Nanobody substitutions against a bacterial dipeptidyl-peptidase SH3 domain-containing protein

A tyrosine on one of the target's strands stands out at this site, offering its backbone for hydrogen bonding while the starting nanobody's framework packs against it. The target is a bacterial dipeptidyl-peptidase SH3 domain-containing protein from Sphingomonadaceae, and the sequence may cover just one domain. All structures and rankings here come from computational prediction, and none from experiment.

Target sequence: MALDPRTHAARRDLADIRLAEYVFAPHYVEPLARIVLRDGVLRESPAADAAIVTHVKAGEAFDLLDTVGETMWGIATQQGLVGYIKAEAIGAGPQEAQA

Starting nanobody: QVQLQESGGGTVQPGGSLKLSCSAAPELAGRIEQEGWFRQAPGQEREFVAGILLETGLKYYADSVKGRFTISRDNAMNAVYLQMNSVKAEDTAVYYCAASDLPGIPTDESDFKYWGQGTQVTVSS

Modelled complex:
């Protein structure tokens, strides 16, 4: 079964732990809820010129899965899309992180 | 040069729970980027169990323990914990706390520079 990396957060080295029943990976990461601080772009890779997956707006939710240099890999949850965004555009999680 | 110290090891029945702790010496605590747990059963290679990135709080797990073990950190105590639930006989091993000054999720034990002396966990039926 091949999963689309733009809609399912799975890489060869790491997968979202919620995908554990569907994909094998050496390691599984627990998503951390974050928020988009300002309008930006979600890209297919960490490179600054990587193809754009989607545009995100300030206030959108973002599930953080990995930090890669100056970028963050994760899920724009309202759009259901996976990719890399500049770390400076991602801030502290929503207040629901408080229990 | 003991900079990491484990505690909490012991004997536990299958299906039971145990909590391991790892303390970092103050001089190390400010320099590390992540802490994790490895384990080694007799006659086996040491294997990764779980890790946490200290800046973000991201937690990651080996396939063999996902859903059963939880890693956590207490910033005030500079302590990292491994909560072991639903333990199995194959979890019997010496558990080592380890730390790295490298950012990002490491893939190999060679990325961890600092190691504790280990604590024994025995799952006995």

Residues are numbered sequentially along each chain, not by an antibody scheme. The tyrosine is target Tyr28. Its backbone pairs with binder Tyr61, and binder Asp63 and Lys66 rest against it, also reaching target Phe24 and Ala20 respectively. Binder Lys59 extends the backbone pairing to target Glu30, and binder Phe48 meets target His27.

In the binder's CDR2, Thr56 makes a backbone hydrogen bond to target Arg34 and touches Leu64. Binder Leu58 lies against target Leu32, Leu64, Leu65 and Asp66, and binder Tyr60 against target Val29. From CDR3, Ile105 reaches target Leu14 and Asp66. Each variant makes one substitution in the binder and is compared with the baseline, the best design up to that point.

Ile105Val, in CDR3, ranks about level with the baseline. Valine, shorter by one carbon, keeps the contact with target Leu14 and gives up the one with Asp66, which therefore seems to matter little. The baseline keeps isoleucine.

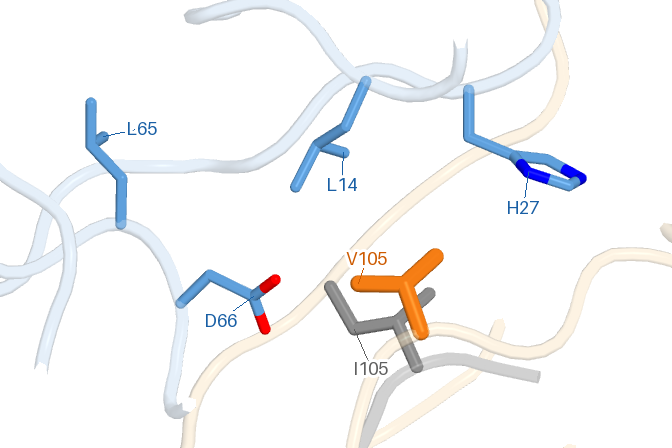
Ile105Val near target Leu14, His27, Leu65 and Asp66, with the old side chain gray, the new one orange and target residues blue. Dashes in these pictures mark polar contacts in a single prediction; a bond that most other predictions lack is treated as absent in the text.

Leu58Met, in CDR2, ranks worse. Methionine touches target Leu32, Leu64, Leu65 and Asp66 just as leucine does. Elsewhere, binder Tyr60 gains packing on target Leu14 and a hydrogen bond to Asp66, and binder Thr107 reaches target His27. These additions do not explain a decline; perhaps the flexible, unbranched chain fits this mostly hydrophobic patch less snugly.

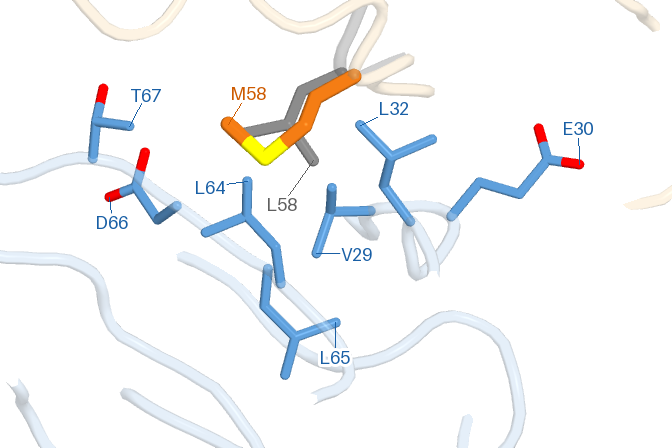
Leu58Met with target Leu32, Leu64, Leu65 and Asp66 among the surrounding residues.

Gly57Asn ranks far worse. The CDR2 glycine only grazes target Leu32, yet with asparagine the complex has no reliable predicted arrangement. Glycine permits backbone angles that other residues find costly, so it may shape the turn between binder Thr56 and Leu58, or there may simply be no room for a side chain.

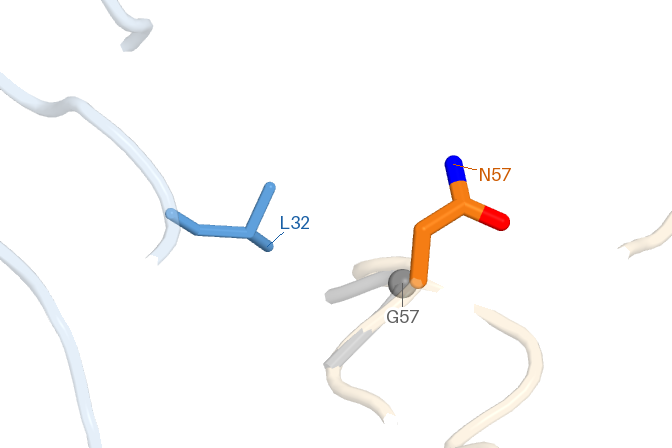
Gly57Asn beside target Leu32, overlaid on the baseline pose.

With Leu58Phe, the design ranks far worse. Leucine's seat against target Leu32, Leu64, Leu65 and Asp66 gives way to an uncertain placement of the binder. Phenylalanine is also hydrophobic, but its rigid ring is plausibly too bulky here.

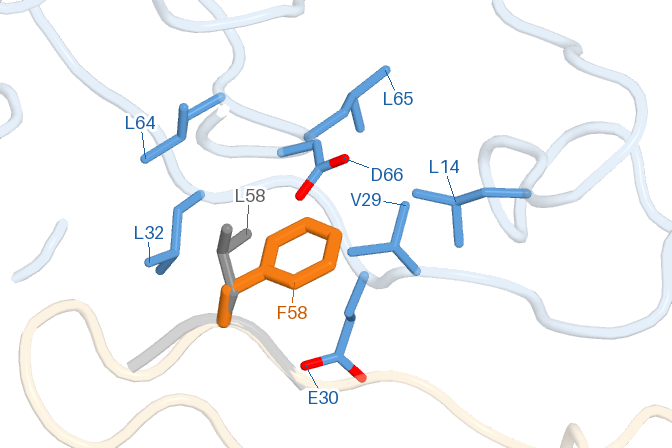
Leu58Phe overlaid on the baseline pose, near target Leu32, Leu64, Leu65 and Asp66.

Leu58Val also ranks far worse, and the prediction settles on no convincing complex. Valine is shorter than leucine and branches next to the backbone, so it may fail to reach the target leucines.

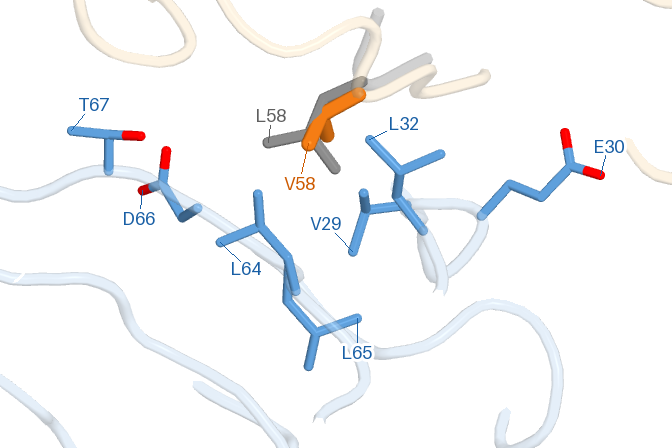
Leu58Val shown with target Val29, Leu32, Leu64, Leu65 and Asp66.

Leu58Ile ranks worse than the baseline. Isoleucine has leucine's size and meets the same target residues, so the contacts alone give no reason. The difference is the position of the branch, which suggests that the patch is sensitive to exact shape.

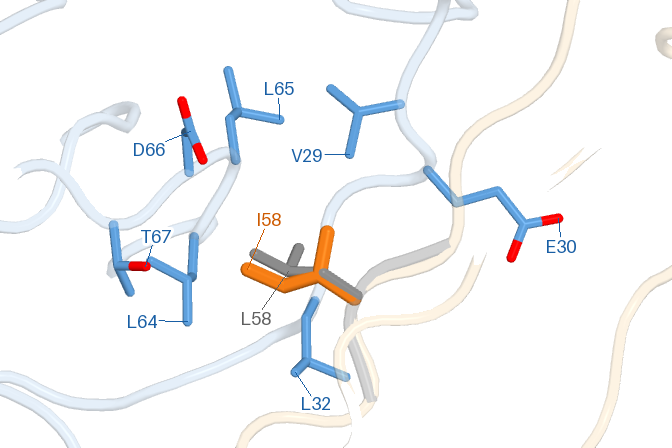
Leu58Ile beside target Leu32, Leu64, Leu65, Asp66 and Thr67.

The Leu58Tyr variant ranks far worse and cannot be placed on the target with confidence. Tyrosine brings a large ring and a polar hydroxyl to a spot where leucine nestles among other leucines. As with phenylalanine, crowding is a likely cause, and Leu58 stays.

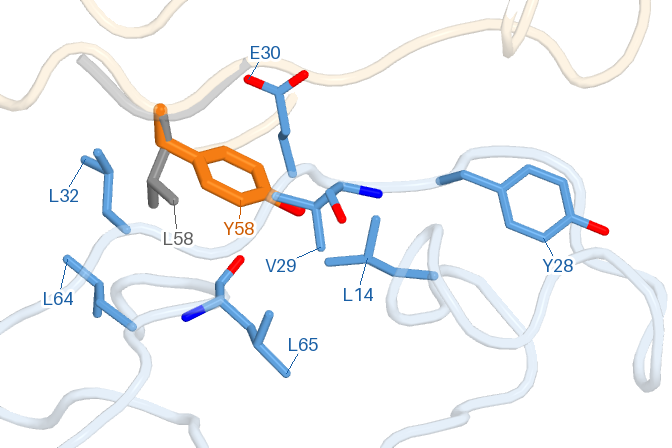
Leu58Tyr overlaid on the baseline pose, near target Val29, Leu32, Leu64 and Leu65.

Tyr60Phe, in CDR2, ranks better and becomes the baseline. Tyrosine packs on target Val29, whereas phenylalanine packs on both Val29 and Leu14. Removing the hydroxyl probably lets the ring settle against these nonpolar side chains. Nearby, binder Tyr61 gains a hydrogen bond to target Glu30 and binder Thr107 meets target His27, while binder Ile105 loses touch with target Leu14.

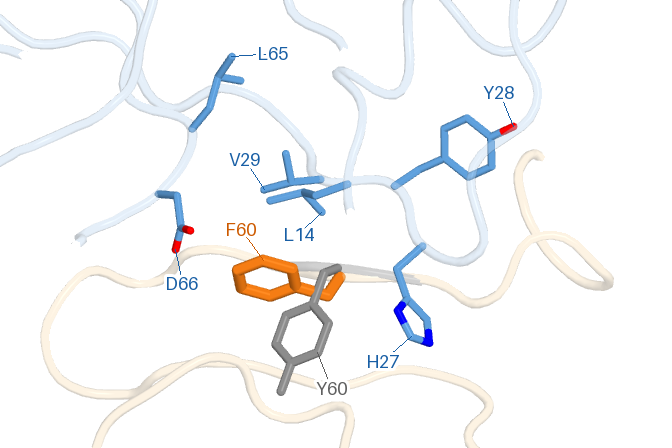
Tyr60Phe with target Leu14, His27, Tyr28, Val29, Leu65 and Asp66.

Pro103Asn, in CDR3, ranks better and is carried forward with Phe60. Neither proline nor asparagine makes a lasting contact with the target, so the interface offers no direct explanation. Freeing the backbone from proline's ring may let the loop take a more favorable shape.

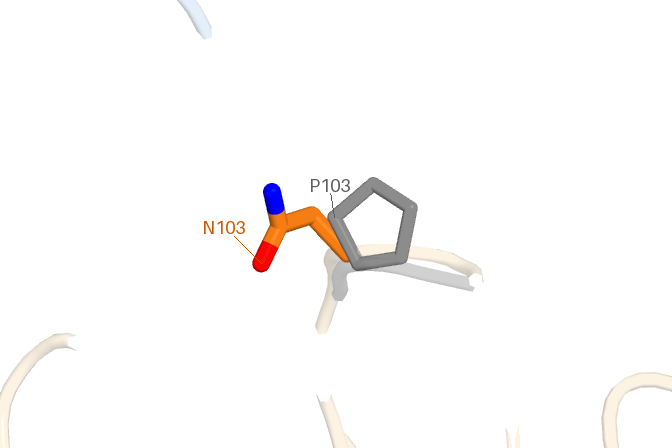
Pro103Asn, with no target residue close enough to be drawn.

Phe60Trp ranks far worse than this new baseline. Tryptophan keeps the contact with target Val29 but loses Leu14. Despite its greater surface, the double ring apparently cannot sit where phenylalanine does.

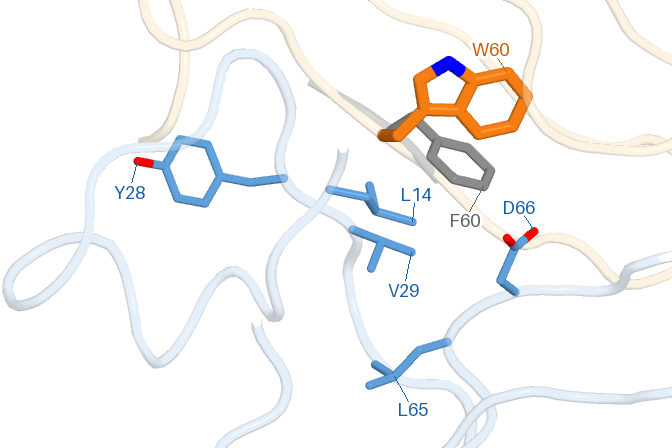
Phe60Trp near target Leu14, Tyr28, Val29, Leu65 and Asp66.

For Leu53Gly, in CDR2, the ranking is far worse. Leucine only brushes target Thr67, and glycine makes no consistent contact. Binder Thr56 also loses its packing on target Leu64, although binder Ile105 regains target Leu14. The cost seems too large for so light a contact, suggesting that Leu53 supports the CDR2 loop and that glycine loosens it.

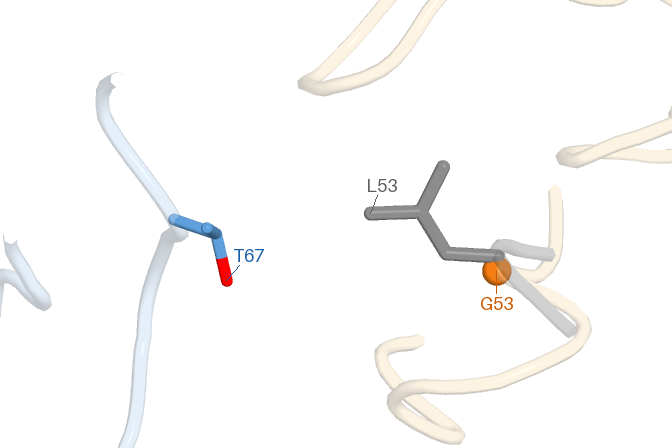
Leu53Gly beside target Thr67.

Leu58Phe, now tried with Phe60 and Asn103 in place, again ranks far worse. Leucine's contacts once more give way to an unreliable model of the complex. The substitutions adopted since the earlier attempt do not appear to make room for a ring.

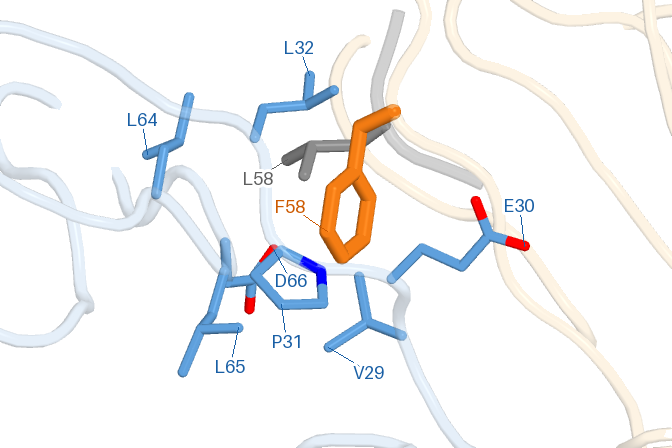
Leu58Phe overlaid on the baseline pose, near target Pro31, Leu32, Leu64, Leu65 and Asp66.

On the same baseline, Leu58Ile ranks far worse. Earlier, isoleucine at least preserved leucine's contacts, but here no dependable pose emerges. The size of the penalty varies with the background, though the preference for leucine holds in both.

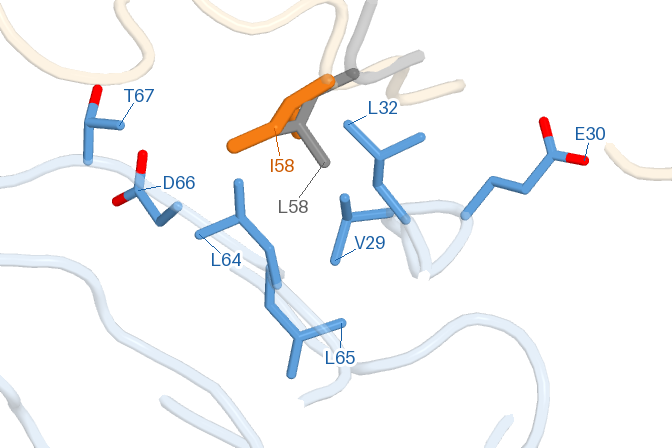
Leu58Ile with target Val29, Glu30, Leu32, Leu64, Leu65 and Asp66.

Phe60Tyr, which restores the original residue while keeping Asn103, ranks far worse. The ring retains target Val29 but loses Leu14, and the binder shifts on the target. A backbone hydrogen bond that the baseline has between binder Asp63 and target Pro26 disappears, as does the contact of binder Thr107 with target His27. This reversal supports the inference that the hydroxyl hinders the ring's fit.

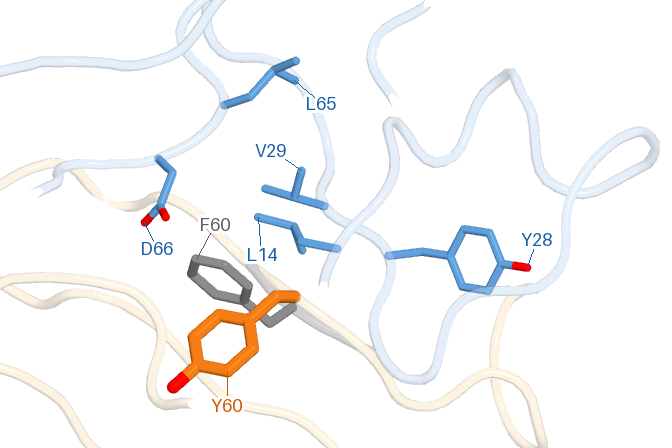
Phe60Tyr beside target Leu14, Tyr28, Val29, Leu65 and Asp66.

Phe60Leu ranks far worse as well. In place of phenylalanine's packing on target Leu14 and Val29, leucine makes only glancing contact with Leu14 and Tyr28. Hydrophobicity alone seems insufficient without the reach and flat face of the ring.

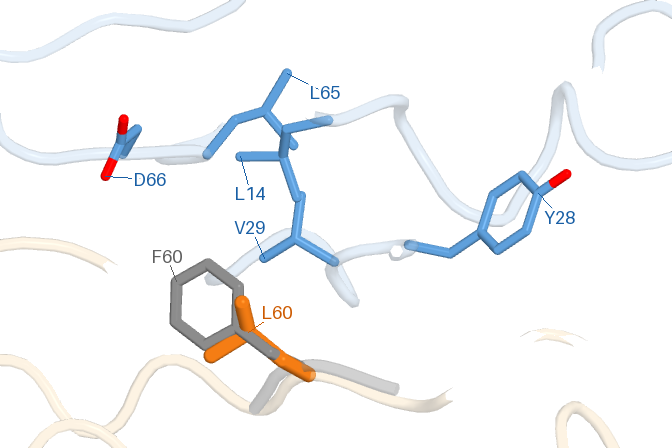
Leu60 replacing Phe60, with target Leu14, Tyr28, Val29, Leu65 and Asp66.

The Phe60Pro variant ranks far worse. Proline loses target Leu14 and merely skims Tyr28 and Val29, and the backbone hydrogen bond between binder Lys59 and target Glu30 is gone. Proline restricts backbone geometry and suits strands poorly, so it probably disturbs the pairing as well as leaving the ring's space empty.

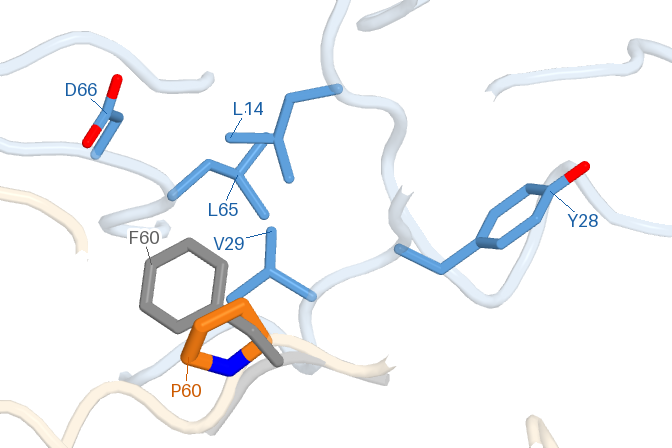
Phe60Pro near target Leu14, Tyr28, Val29, Leu65 and Asp66.

Phe60Gln ranks far worse, leaving the binder's position on the target unresolved. A flexible, polar amide is presumably a poor replacement for a ring against target Leu14 and Val29. The baseline keeps Phe60.

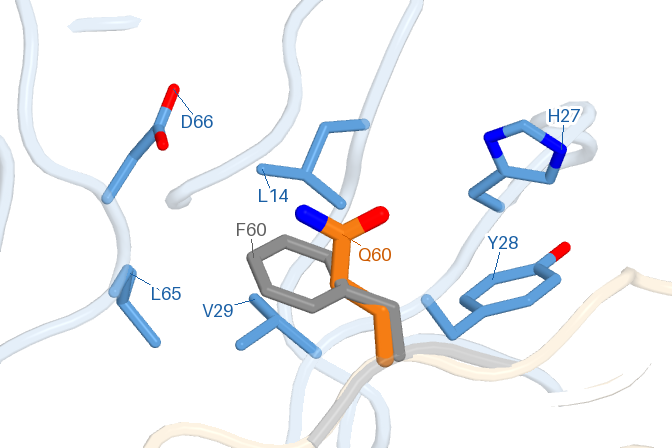
Phe60Gln with target Leu14, His27, Tyr28, Val29, Leu65 and Asp66.

Gly104Glu, in CDR3, ranks better and is adopted. Neither residue holds a contact with the target, but the neighboring binder Ile105 moves from target Asp66 to Leu14. Placing isoleucine against a nonpolar partner is chemically sensible, and replacing glycine may steady the loop. However, Leu53Gly restores the same Leu14 contact and ranks far worse, so that contact is no guarantee of improvement.

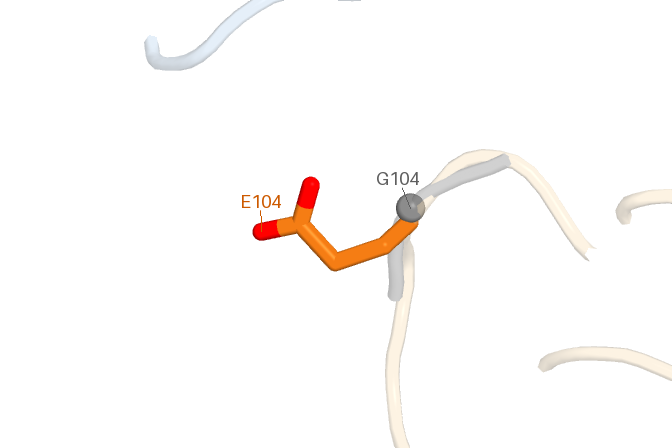
Gly104Glu, with no target residue near enough to be shown.

The best design overall is Tyr60Phe + Pro103Asn + Gly104Glu. It ranks far better than the starting nanobody, and its interface is predicted with confidence.

Final nanobody: QVQLQESGGGTVQPGGSLKLSCSAAPELAGRIEQEGWFRQAPGQEREFVAGILLETGLKFYADSVKGRFTISRDNAMNAVYLQMNSVKAEDTAVYYCAASDLNEIPTDESDFKYWGQGTQVTVSS

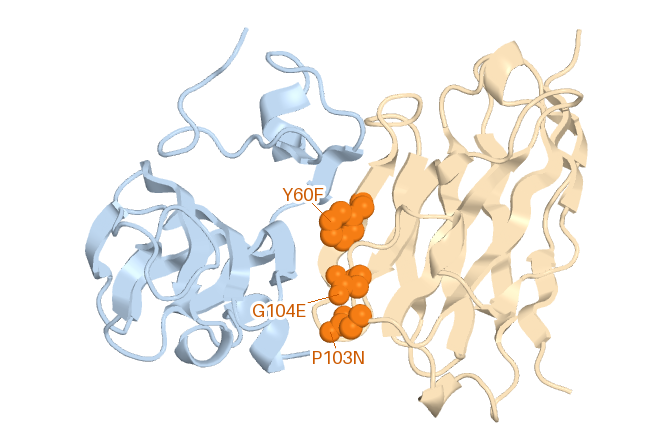
The final complex, with the target pale blue, the binder pale orange and the side chains that differ from the start as orange spheres.

Against this target, the predictions favor a binder that pairs with the backbone around Tyr28 and sets closely fitting hydrophobic side chains beside it. In the final model, binder Lys59, Tyr61 and Asp63 make backbone hydrogen bonds with target Glu30, Tyr28 and Pro26, and binder Thr56 bonds to target Arg34. Binder Phe48 and Thr107 meet target His27, while binder Lys66 rests on target Ala20 and Tyr28. These binder positions are not varied here, so their best side chains remain unknown.

The clearest preferences are for leucine at binder position 58, against target Leu32, Leu64, Leu65 and Asp66, and phenylalanine at binder position 60, against target Leu14 and Val29. The predictions disfavor rings, methionine and side chains branched next to the backbone at 58, and larger, smaller or more polar replacements at 60. They also favor keeping binder Gly57 and Leu53, however light their contacts. In CDR3, either isoleucine or valine at 105 suits target Leu14 in the starting background, and Asn103 and Glu104 are preferred to the original proline and glycine, probably through their effect on the loop.